An antibody Fv against the putative regulatory protein J5585_09630

The antibody covered a mixed surface on J5585_09630, a putative regulatory protein from Bacillota. One part was a glycine-rich turn carrying a tyrosine, another was a lysine-rich loop, and a helix bordered the site.

Target sequence: MKFIGIGYGSMVSGDRIIAVCSPESAPVKRMVSDAKDSGRLIDVTCGKKTKAVIVTDSDHIILSALSAESLSEKLDAAEE

Starting antibody: VH: QVQLQQWGAGLLKPSETLSLTCAVYGGSFSDDYYSWIRQPPGKGLEWIGEIDSDGSTNYNPSLKSRVTISVDTSKNQFSLKLSSVTAADTAVYYCAREAELSDSIAMANWGQGTLVTVSS VL: DVVMTQSPLSLPVTPGEPASISCRSSQSLPKGFGGYFLDWYLQKPGQSPQLLIYLVSKRASGVPDRFSGSGSGTDFTLKISRVEAEDVGVYYCMQLSHGSITFGQGTKVEIK

The predicted pose of the binder on its target:
């Protein structure tokens, strides 16, 4: 398993994903703010609403316009 | 089988406010984006703006000062208001649903179009 | 401020022959971690536009495989390998970058 699409032609290594979070909770919002302040935030939403927050094992935080459900399906397919 | 139906007044005088409504059938309203696009007679497509189910908007910078897009989630509807119209605003107006596809979001469903004529 | 320029603007075709439509952006489209935000739409006579190709080369559901998209940077192409009568209409490219959506001016495909 290698890379999955995370929206708008961007890809991430599926093996490097720790969590896929809802953007709505206060703890996740603080995590996003902290990542932005320290240069660890990767925004691939292209101006659309964030639907998922991806946590990587390098502590980079990725914002995706794809839903957590869509990302989960891609991860499941990549396990084949 | 998502379908969009749109309506509103088709004849306006200069300085009036254009008002159109689009209803969404056969799908969840809460996960999608919704756009308005217009096409002057014999000309190409121009994006006006978009709204999500939470009411957040993005507008075409050239129209932003005159455009308001709003949503009524209880009715699965979204609307366009364009203030201070002139003859240059005469066009067919379309609503469209921006659907999540496998790797992107694209305008997968379109309304039937409404011709709005602004008298000279 | 991105301008999308299509060529040709009018494309008379003979059924069964290939067709090719070019779309060129005035600036390089964004190339972050992935690809380019370029879609193609077809507006058949008297109809609303319909999605044909998204993300440069991905066909929308129900779109025949005679339609293909390619390109990168500023140059993008839609090809129809064998034009059929039902393919007549106006083809638009569309991009998302710099916080807005921009359409090309359209290419009218018609049977000669």
């Amino acid at each position: 398993m290698k890379f999955i699409g995370i929206g708008y032609g961007s890809m991430v290594s599926g093996d490097r994903i720790i969590a896929v979070c809802s953007p709505e909770s206060a703890p996740v919002k603080r995590m996003v703010s902290d990542a932005k302040d320290s240069g660890r935030l990767i925004d691939v939403t292209c101006g659309k609403k964030t639907k998922a927050v991806i946590v990587t094992d390098s502590d980079h935080i990725i914002l995706s316009a794809l839903s957590a459900e869509s990302l989960s399906e891609k991860l499941d397919a990549a396990e084949e | 089988q998502v379908q969009l139906q749109q309506w509103g007044a088709g004849l306006l005088k200069p300085s009036e406010t254009l008002s159109l409504t689009c209803a969404v059938y056969g799908g969840s309203f809460s996960d999608d984006y919704y756009s308005w696009i217009r096409q002057p007679p014999g000309k190409g497509l121009e994006w006006i703006g978009e709204i999500d189910s939470d009411g957040s908007t993005n507008y075409n910078p050239s129209l932003k000062s005159r455009v308001t897009i709003s949503v009524d989630t209880s009715k699965n509807q979204f609307s366009l208001k364009l203030s201070s119209v002139t003859a240059a605003d005469t066009a067919v107006y379309y609503c469209a649903r921006e659907a999540e596809l496998s790797d992107s979001i694209a305008m997968a469903n379109w309304g039937q179009g409404t011709l709005v004529t602004v008298s000279s | 401020d991105v301008v999308m320029t299509q060529s040709p603007l009018s494309l008379p075709v003979t059924p069964g022959e290939p067709a090719s439509i070019s779309c060129r952006s005035s600036q390089s489209l964004p190339k972050g971690f992935g690809g380019y935000f370029l879609d193609w739409y077809l507006q058949k006579p008297g109809q609303s536009p319909q999605l044909l190709i998204y993300l440069v080369s991905k066909r929308a559901s129900g779109v025949p495989d005679r339609f293909s998209g390619s390109g990168s940077g500023t140059d993008f192409t839609l090809k129809i390998s064998r034009v059929e009568a039902e393919d007549v209409g106006v083809y638009y490219c569309m991009q998302l970058s710099h916080g807005s959506i921009t359409f090309g001016q359209g290419t009218k495909v018609e049977i000669k």

At the outset, hydrophobic side chains from both antibody chains surrounded target Y8, while heavy-chain acids paired with target K48, K49 and K74. Numbering runs sequentially along each chain. All structures and effects described here were predicted by a model, and none was checked by experiment.

Round 1 combined heavy-chain D103P and I105F with light-chain G32V and F33Q, and computed binding went up. The proline gave up a salt bridge to target K74 but lay against G9 and M11, with backbone hydrogen bonds to G9 as well as Y8. The phenylalanine reached target G7 and L66, the valine covered G9, and the glutamine traded nonpolar contacts for a hydrogen bond to the M11 backbone. Closer coverage of the turn probably helped, and all four replacements entered the parent sequence, the best design so far.

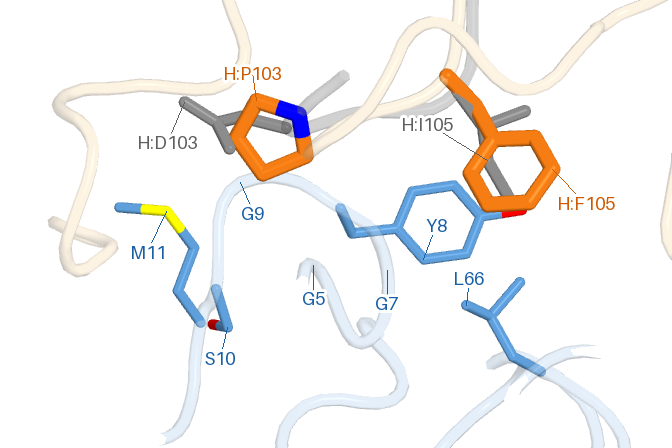
Heavy-chain D103P and I105F are shown near target Y8, G9, M11 and L66, with old side chains gray, new ones orange and target residues blue. The close-ups each come from a single predicted structure, whose polar contacts are dashed; the text follows the consensus of the predictions, so the two can differ.

In round 2, heavy-chain D54H was predicted to destabilize the complex. The aspartate had formed a salt bridge with target K49, whereas the largely neutral histidine found no lasting partner. Loss of the charge pair was the likely cause, and the aspartate stayed.

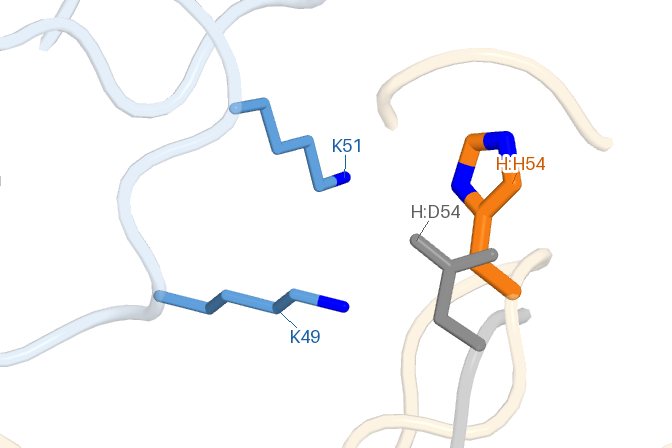
Heavy-chain D54H is shown with target K49 and K51.

Round 3 introduced heavy-chain E98I, E100V, S102W and F105H, and computed binding fell sharply. The two glutamates had paired with target K48 and K74, which hydrocarbon side chains cannot do, and the phenylalanine had rested on Y8. The variant could not be placed reliably, so its contacts were unknown, and it was discarded.

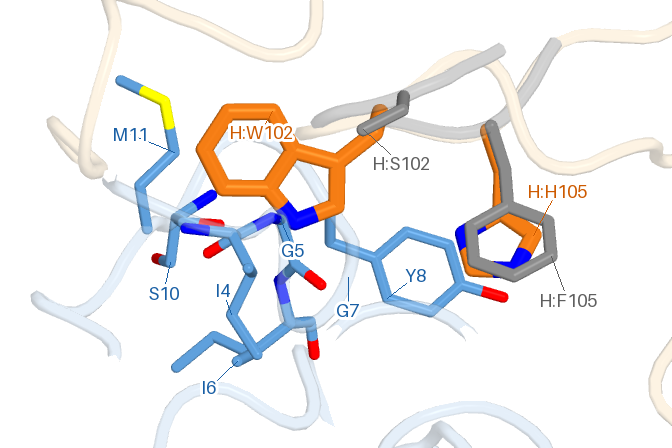
Heavy-chain F105H and S102W are overlaid on the parent pose near target G5, G7, Y8 and M11.

Heavy-chain Y33G and E100K with light-chain F37I, in round 4, were predicted to be damaging. They removed rings that had lain against target K48 and Y8 and reversed a charge facing K74. Any of these could have mattered, but the model gave no dependable binding geometry. The parent sequence stood.

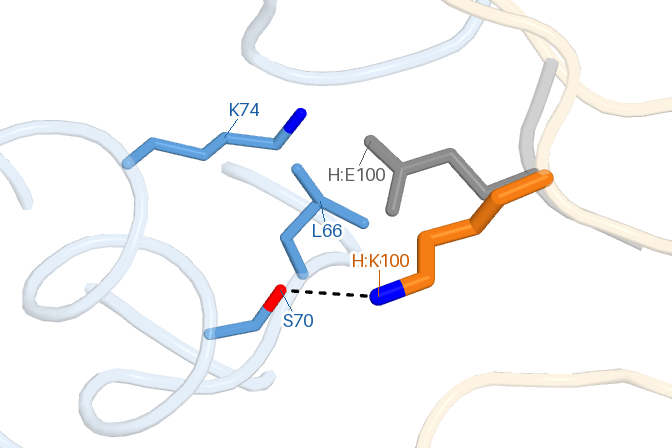
Heavy-chain E100K is shown with target L66, S70 and K74.

Light-chain I101Y, alone in round 5, was predicted to stabilize the complex. The isoleucine had made no persistent contact, while the tyrosine both lay against target K48 and hydrogen-bonded to it. Tyrosine suits lysine because its ring can cover the hydrocarbon stem while its hydroxyl accepts a hydrogen bond. The replacement was kept.

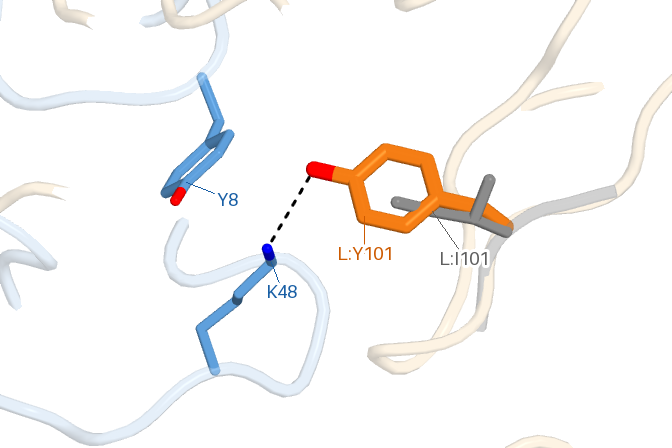
Light-chain I101Y is shown with target Y8 and K48.

Round 6 joined heavy-chain D54T and S104Y to light-chain F37Y and G99Y, a set predicted to be severely damaging. It removed the acid paired with target K49 and put large rings where small residues had bonded to the backbone of target G9 and C46. Crowding was plausible, though no trustworthy structure emerged to show it, and the set was dropped.

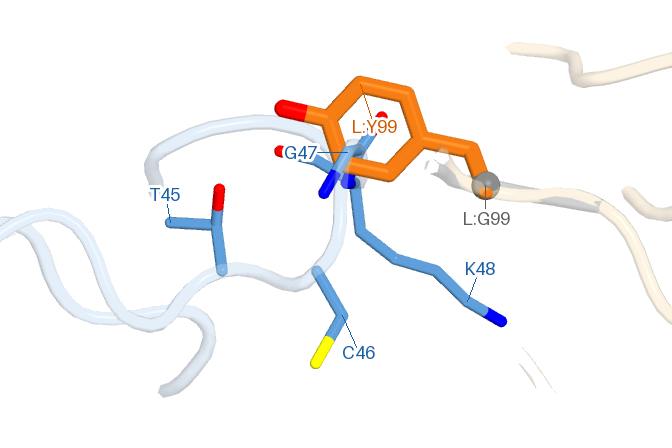
Light-chain G99Y is overlaid on the parent pose near target C46, G47 and K48.

With heavy-chain S104N in round 7, computed binding went down steeply. The serine had touched target Y8 and hydrogen-bonded to the G9 backbone. The larger amide may not have fitted among its neighbors in this parent sequence, but the variant's placement was too uncertain to tell. Serine was retained.

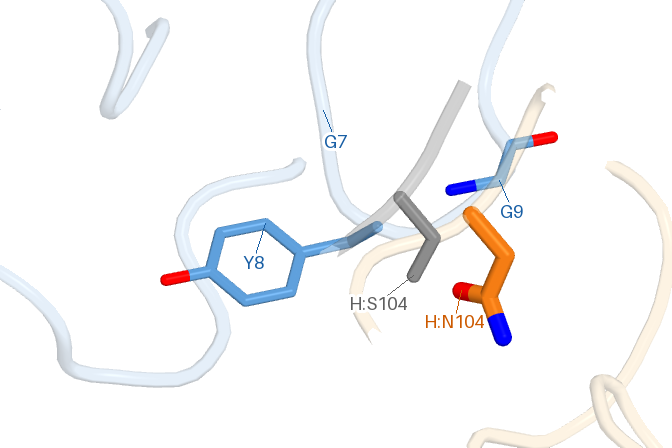
Heavy-chain S104N is shown with target G7, Y8 and G9.

Round 8 brought heavy-chain F105I, a reversion, together with light-chain F37L and H98E, and was predicted to be advantageous. Both aliphatic residues maintained contact with target Y8; the isoleucine relinquished G7 and L66, and the leucine added C46. The glutamate, like the histidine, only grazed the target. Smaller side chains may have fitted around target Y8 more comfortably, and all three replacements were carried forward.

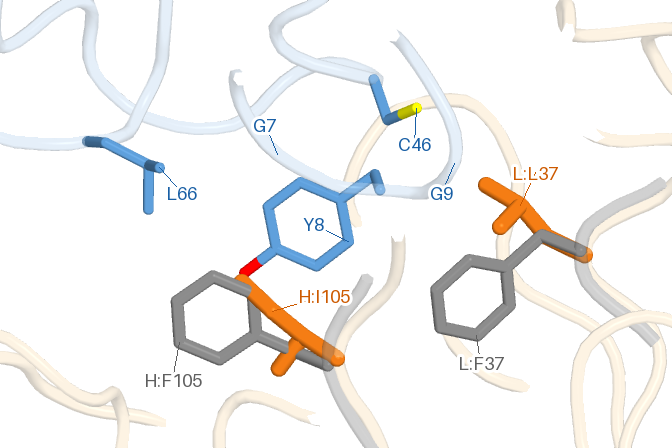
Heavy-chain F105I and light-chain F37L are shown with target Y8, C46 and L66.

Round 9 repeated heavy-chain S104N, which was now predicted to be tolerated. Both serine and asparagine merely brushed target Y8 and G9, and the parent sequence was left unchanged. The contrast with round 7 suggested that the intervening replacements had made room, perhaps by removing two phenylalanines from around target Y8.

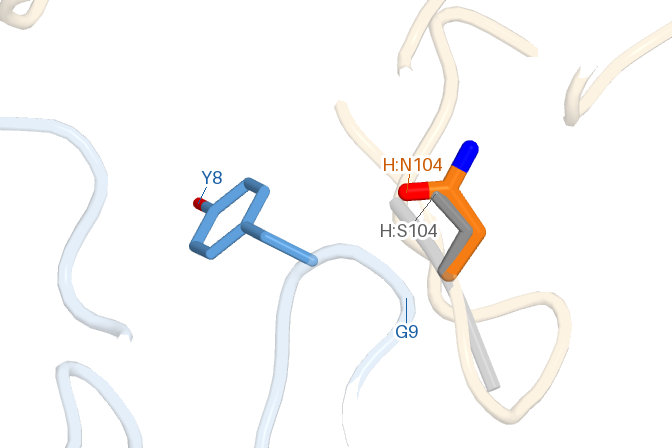
Heavy-chain S104N is shown with target Y8 and G9.

In round 10, heavy-chain S56R, P103E and S104A with light-chain L37Y were predicted to destabilize the complex greatly. The arginine put a positive charge beside target K49. The glutamate gained a salt bridge to target K74 but lacked the proline's fit against G9 and M11. The antibody also shifted, and heavy-chain D52 lost its pairing with target K51. Repulsion and poorer coverage of the turn probably outweighed the new contacts, and nothing was kept.

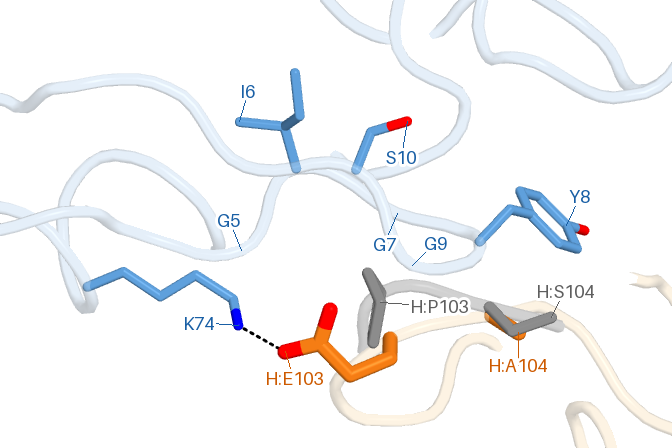
Heavy-chain P103E and S104A are shown near target Y8, G9 and K74, with the parent overlaid on the new pose.

Round 11 made the single replacement light-chain G34L, and computed binding rose. The glycine had offered only a backbone hydrogen bond to target G9. Leucine preserved that bond and laid its side chain over target G9 and M11, presumably burying more nonpolar surface. It became part of the parent sequence.

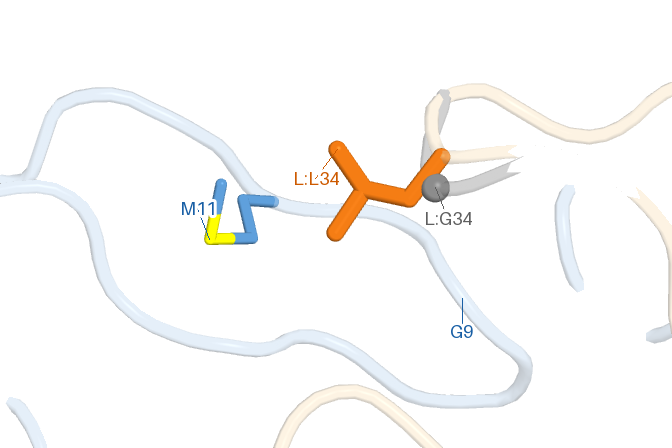
Light-chain G34L is shown with target G9 and M11.

Light-chain G99H, in round 12, left computed binding about level. The histidine kept the backbone hydrogen bond to target C46 and added contact with G47 and K48, while light-chain L37 lost touch with target C46. Gains and losses may have cancelled, and the variant was not adopted.

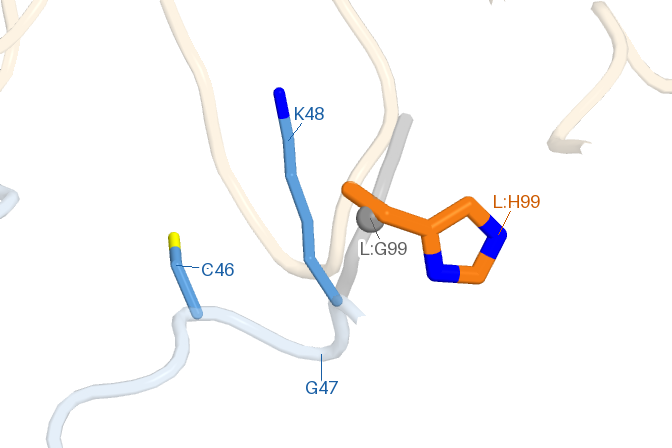
Light-chain G99H is shown with target C46, G47 and K48.

Round 13 returned to heavy-chain S104N, with a neutral predicted effect. The asparagine rested on target Y8, as the serine had, and added a hydrogen bond to the G9 backbone. Such a bond may only repay the cost of removing water from the amide. The parent sequence remained as it was.

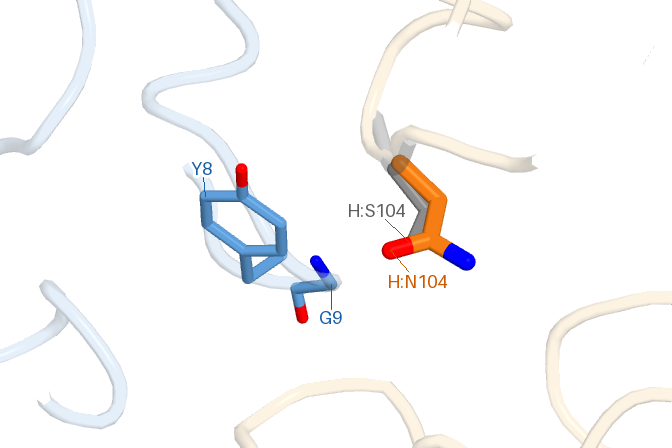
Heavy-chain S104N is shown beside target Y8 and G9.

Heavy-chain D31Y and Y33F with light-chain L37Y and Y101K, in round 14, lowered computed binding drastically. The new lysine exchanged a hydrogen bond and ring contact with target K48 for a nearby like charge. The light-chain tyrosine contacted target C46 and G47 but no longer Y8, and the heavy-chain tyrosine traded bonds to target K51 and S67 for contacts with L66 and K74. Repulsion was a likely contributor, though it was not isolated, and the set was rejected.

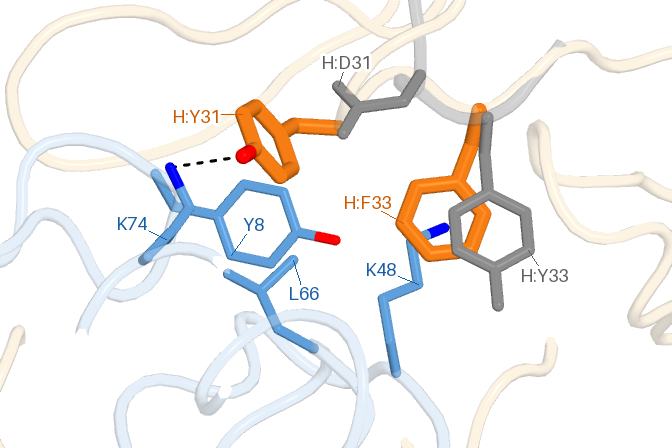
Heavy-chain D31Y and Y33F are shown near target Y8, K48, L66 and K74, with the parent overlaid on the new pose.

Round 15 combined heavy-chain L101I and S104N with light-chain G99H and S100I, and was predicted to stabilize the complex. The asparagine and histidine hydrogen-bonded to the backbone of target G9 and G47, respectively, and heavy-chain S102 gained a bond to target K74. Neither isoleucine made a consistent contact. Since the asparagine and histidine had each been neutral alone, the gain may have come from their combination or from the isoleucines shaping the loops. All four were adopted.

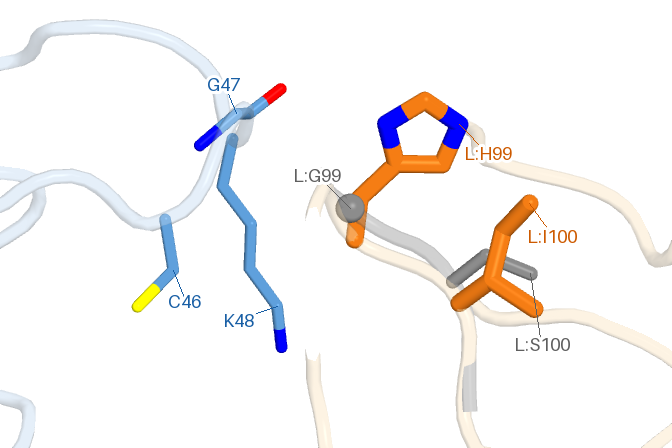
Light-chain G99H and S100I are shown with target C46, G47 and K48.

In round 16, heavy-chain D31E, Y33F, S102D and N104K were predicted to be highly damaging. The antibody moved, and the new glutamate paired with target K74 in place of heavy-chain E100. The replaced residues' hydrogen bonds to target K51, S67, K74 and G9 disappeared. New salt bridges apparently could not compensate for the disrupted network, and the parent sequence was retained.

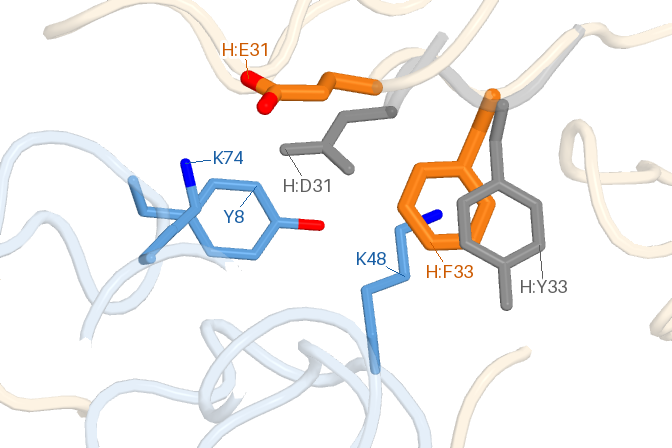
Heavy-chain D31E and Y33F are shown near target Y8, K48 and K74, with the parent overlaid on the new pose.

Round 17 tested heavy-chain E50Q and I105Y with light-chain L34W and H99V, and computed binding dropped far below that of the parent sequence. The glutamine reduced a salt bridge with target K48 to a hydrogen bond, and light-chain L96 and Y101 no longer pressed against that lysine. The larger rings reached target L66 and S10, but this seemingly did not offset the loosened enclosure of K48. The variant was set aside.

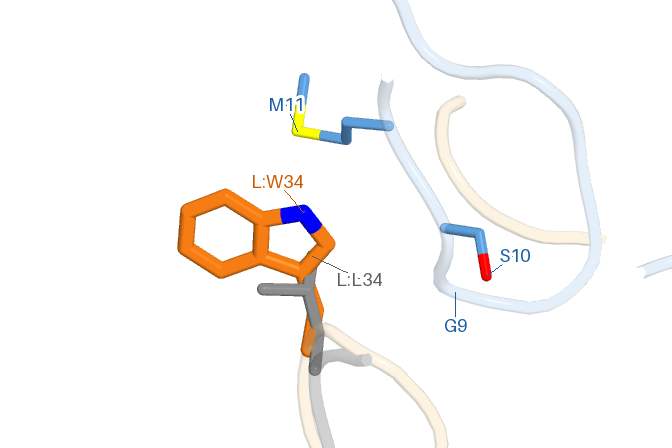
Light-chain L34W is shown with target G9, S10 and M11.

In round 18, heavy-chain D31E and E50D with light-chain L34Y and L55I were predicted to destabilize the complex strongly. The lengthened acid approached target E69, a like charge. The shortened one still paired with target K48 but no longer lay along it, and light-chain Y101 lost its hydrogen bond to that lysine. The new tyrosine preserved contact with target G9 and M11, whereas the isoleucine scarcely reached G9. Side-chain length and shape thus appeared to matter even with charge conserved, and none of these replacements was kept.

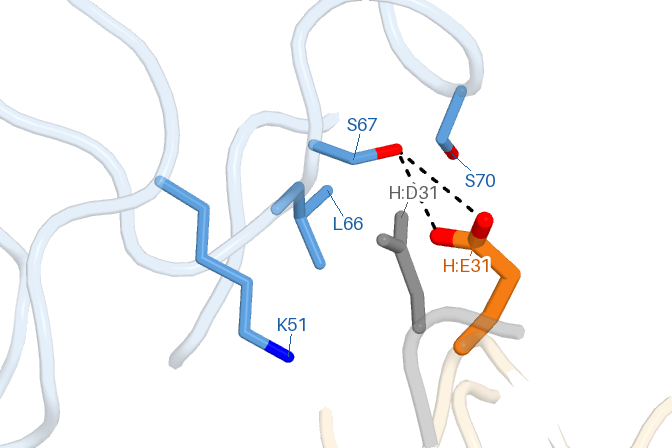
Heavy-chain D31E is shown with target K51, L66, S67 and S70.

The best design overall came from round 15, with a confidently modelled interface and computed binding far above that of the starting antibody.

Final antibody: VH: QVQLQQWGAGLLKPSETLSLTCAVYGGSFSDDYYSWIRQPPGKGLEWIGEIDSDGSTNYNPSLKSRVTISVDTSKNQFSLKLSSVTAADTAVYYCAREAEISPNIAMANWGQGTLVTVSS VL: DVVMTQSPLSLPVTPGEPASISCRSSQSLPKVQLGYLLDWYLQKPGQSPQLLIYLVSKRASGVPDRFSGSGSGTDFTLKISRVEAEDVGVYYCMQLSEHIYTFGQGTKVEIK

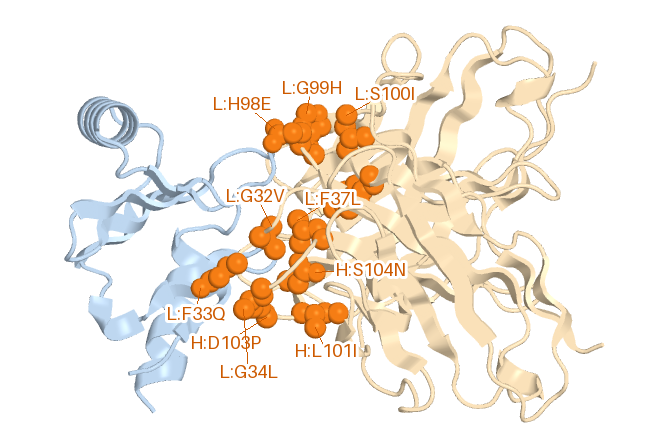
The final complex is shown with the target pale blue, the antibody pale orange and side chains that differ from the start as orange spheres.

The predictions favored enclosing target K48 with both charge and nonpolar surface: glutamates at heavy-chain 50 and 98, tyrosines at heavy-chain 33 and light-chain 101, and leucine at light-chain 96. Acids at heavy-chain 52, 54 and 100 suited target K51, K49 and K74, respectively, and the short heavy-chain D31 bonded to target S67. Around target Y8, G9 and M11, the preferred design used proline at heavy-chain 103 and aliphatic residues at heavy-chain 105 and light-chain 32, 34, 37 and 55. Heavy-chain N104 and light-chain Q33 and H99 supplied hydrogen bonds to the target backbone. Only light-chain I101Y and G34L were predicted to help in isolation. The predictions argued against removing the lysines' acidic partners and, on the evidence of combined replacements, against placing positive charges beside those lysines, altering the length of well-seated acids, or adding bulky rings around target Y8.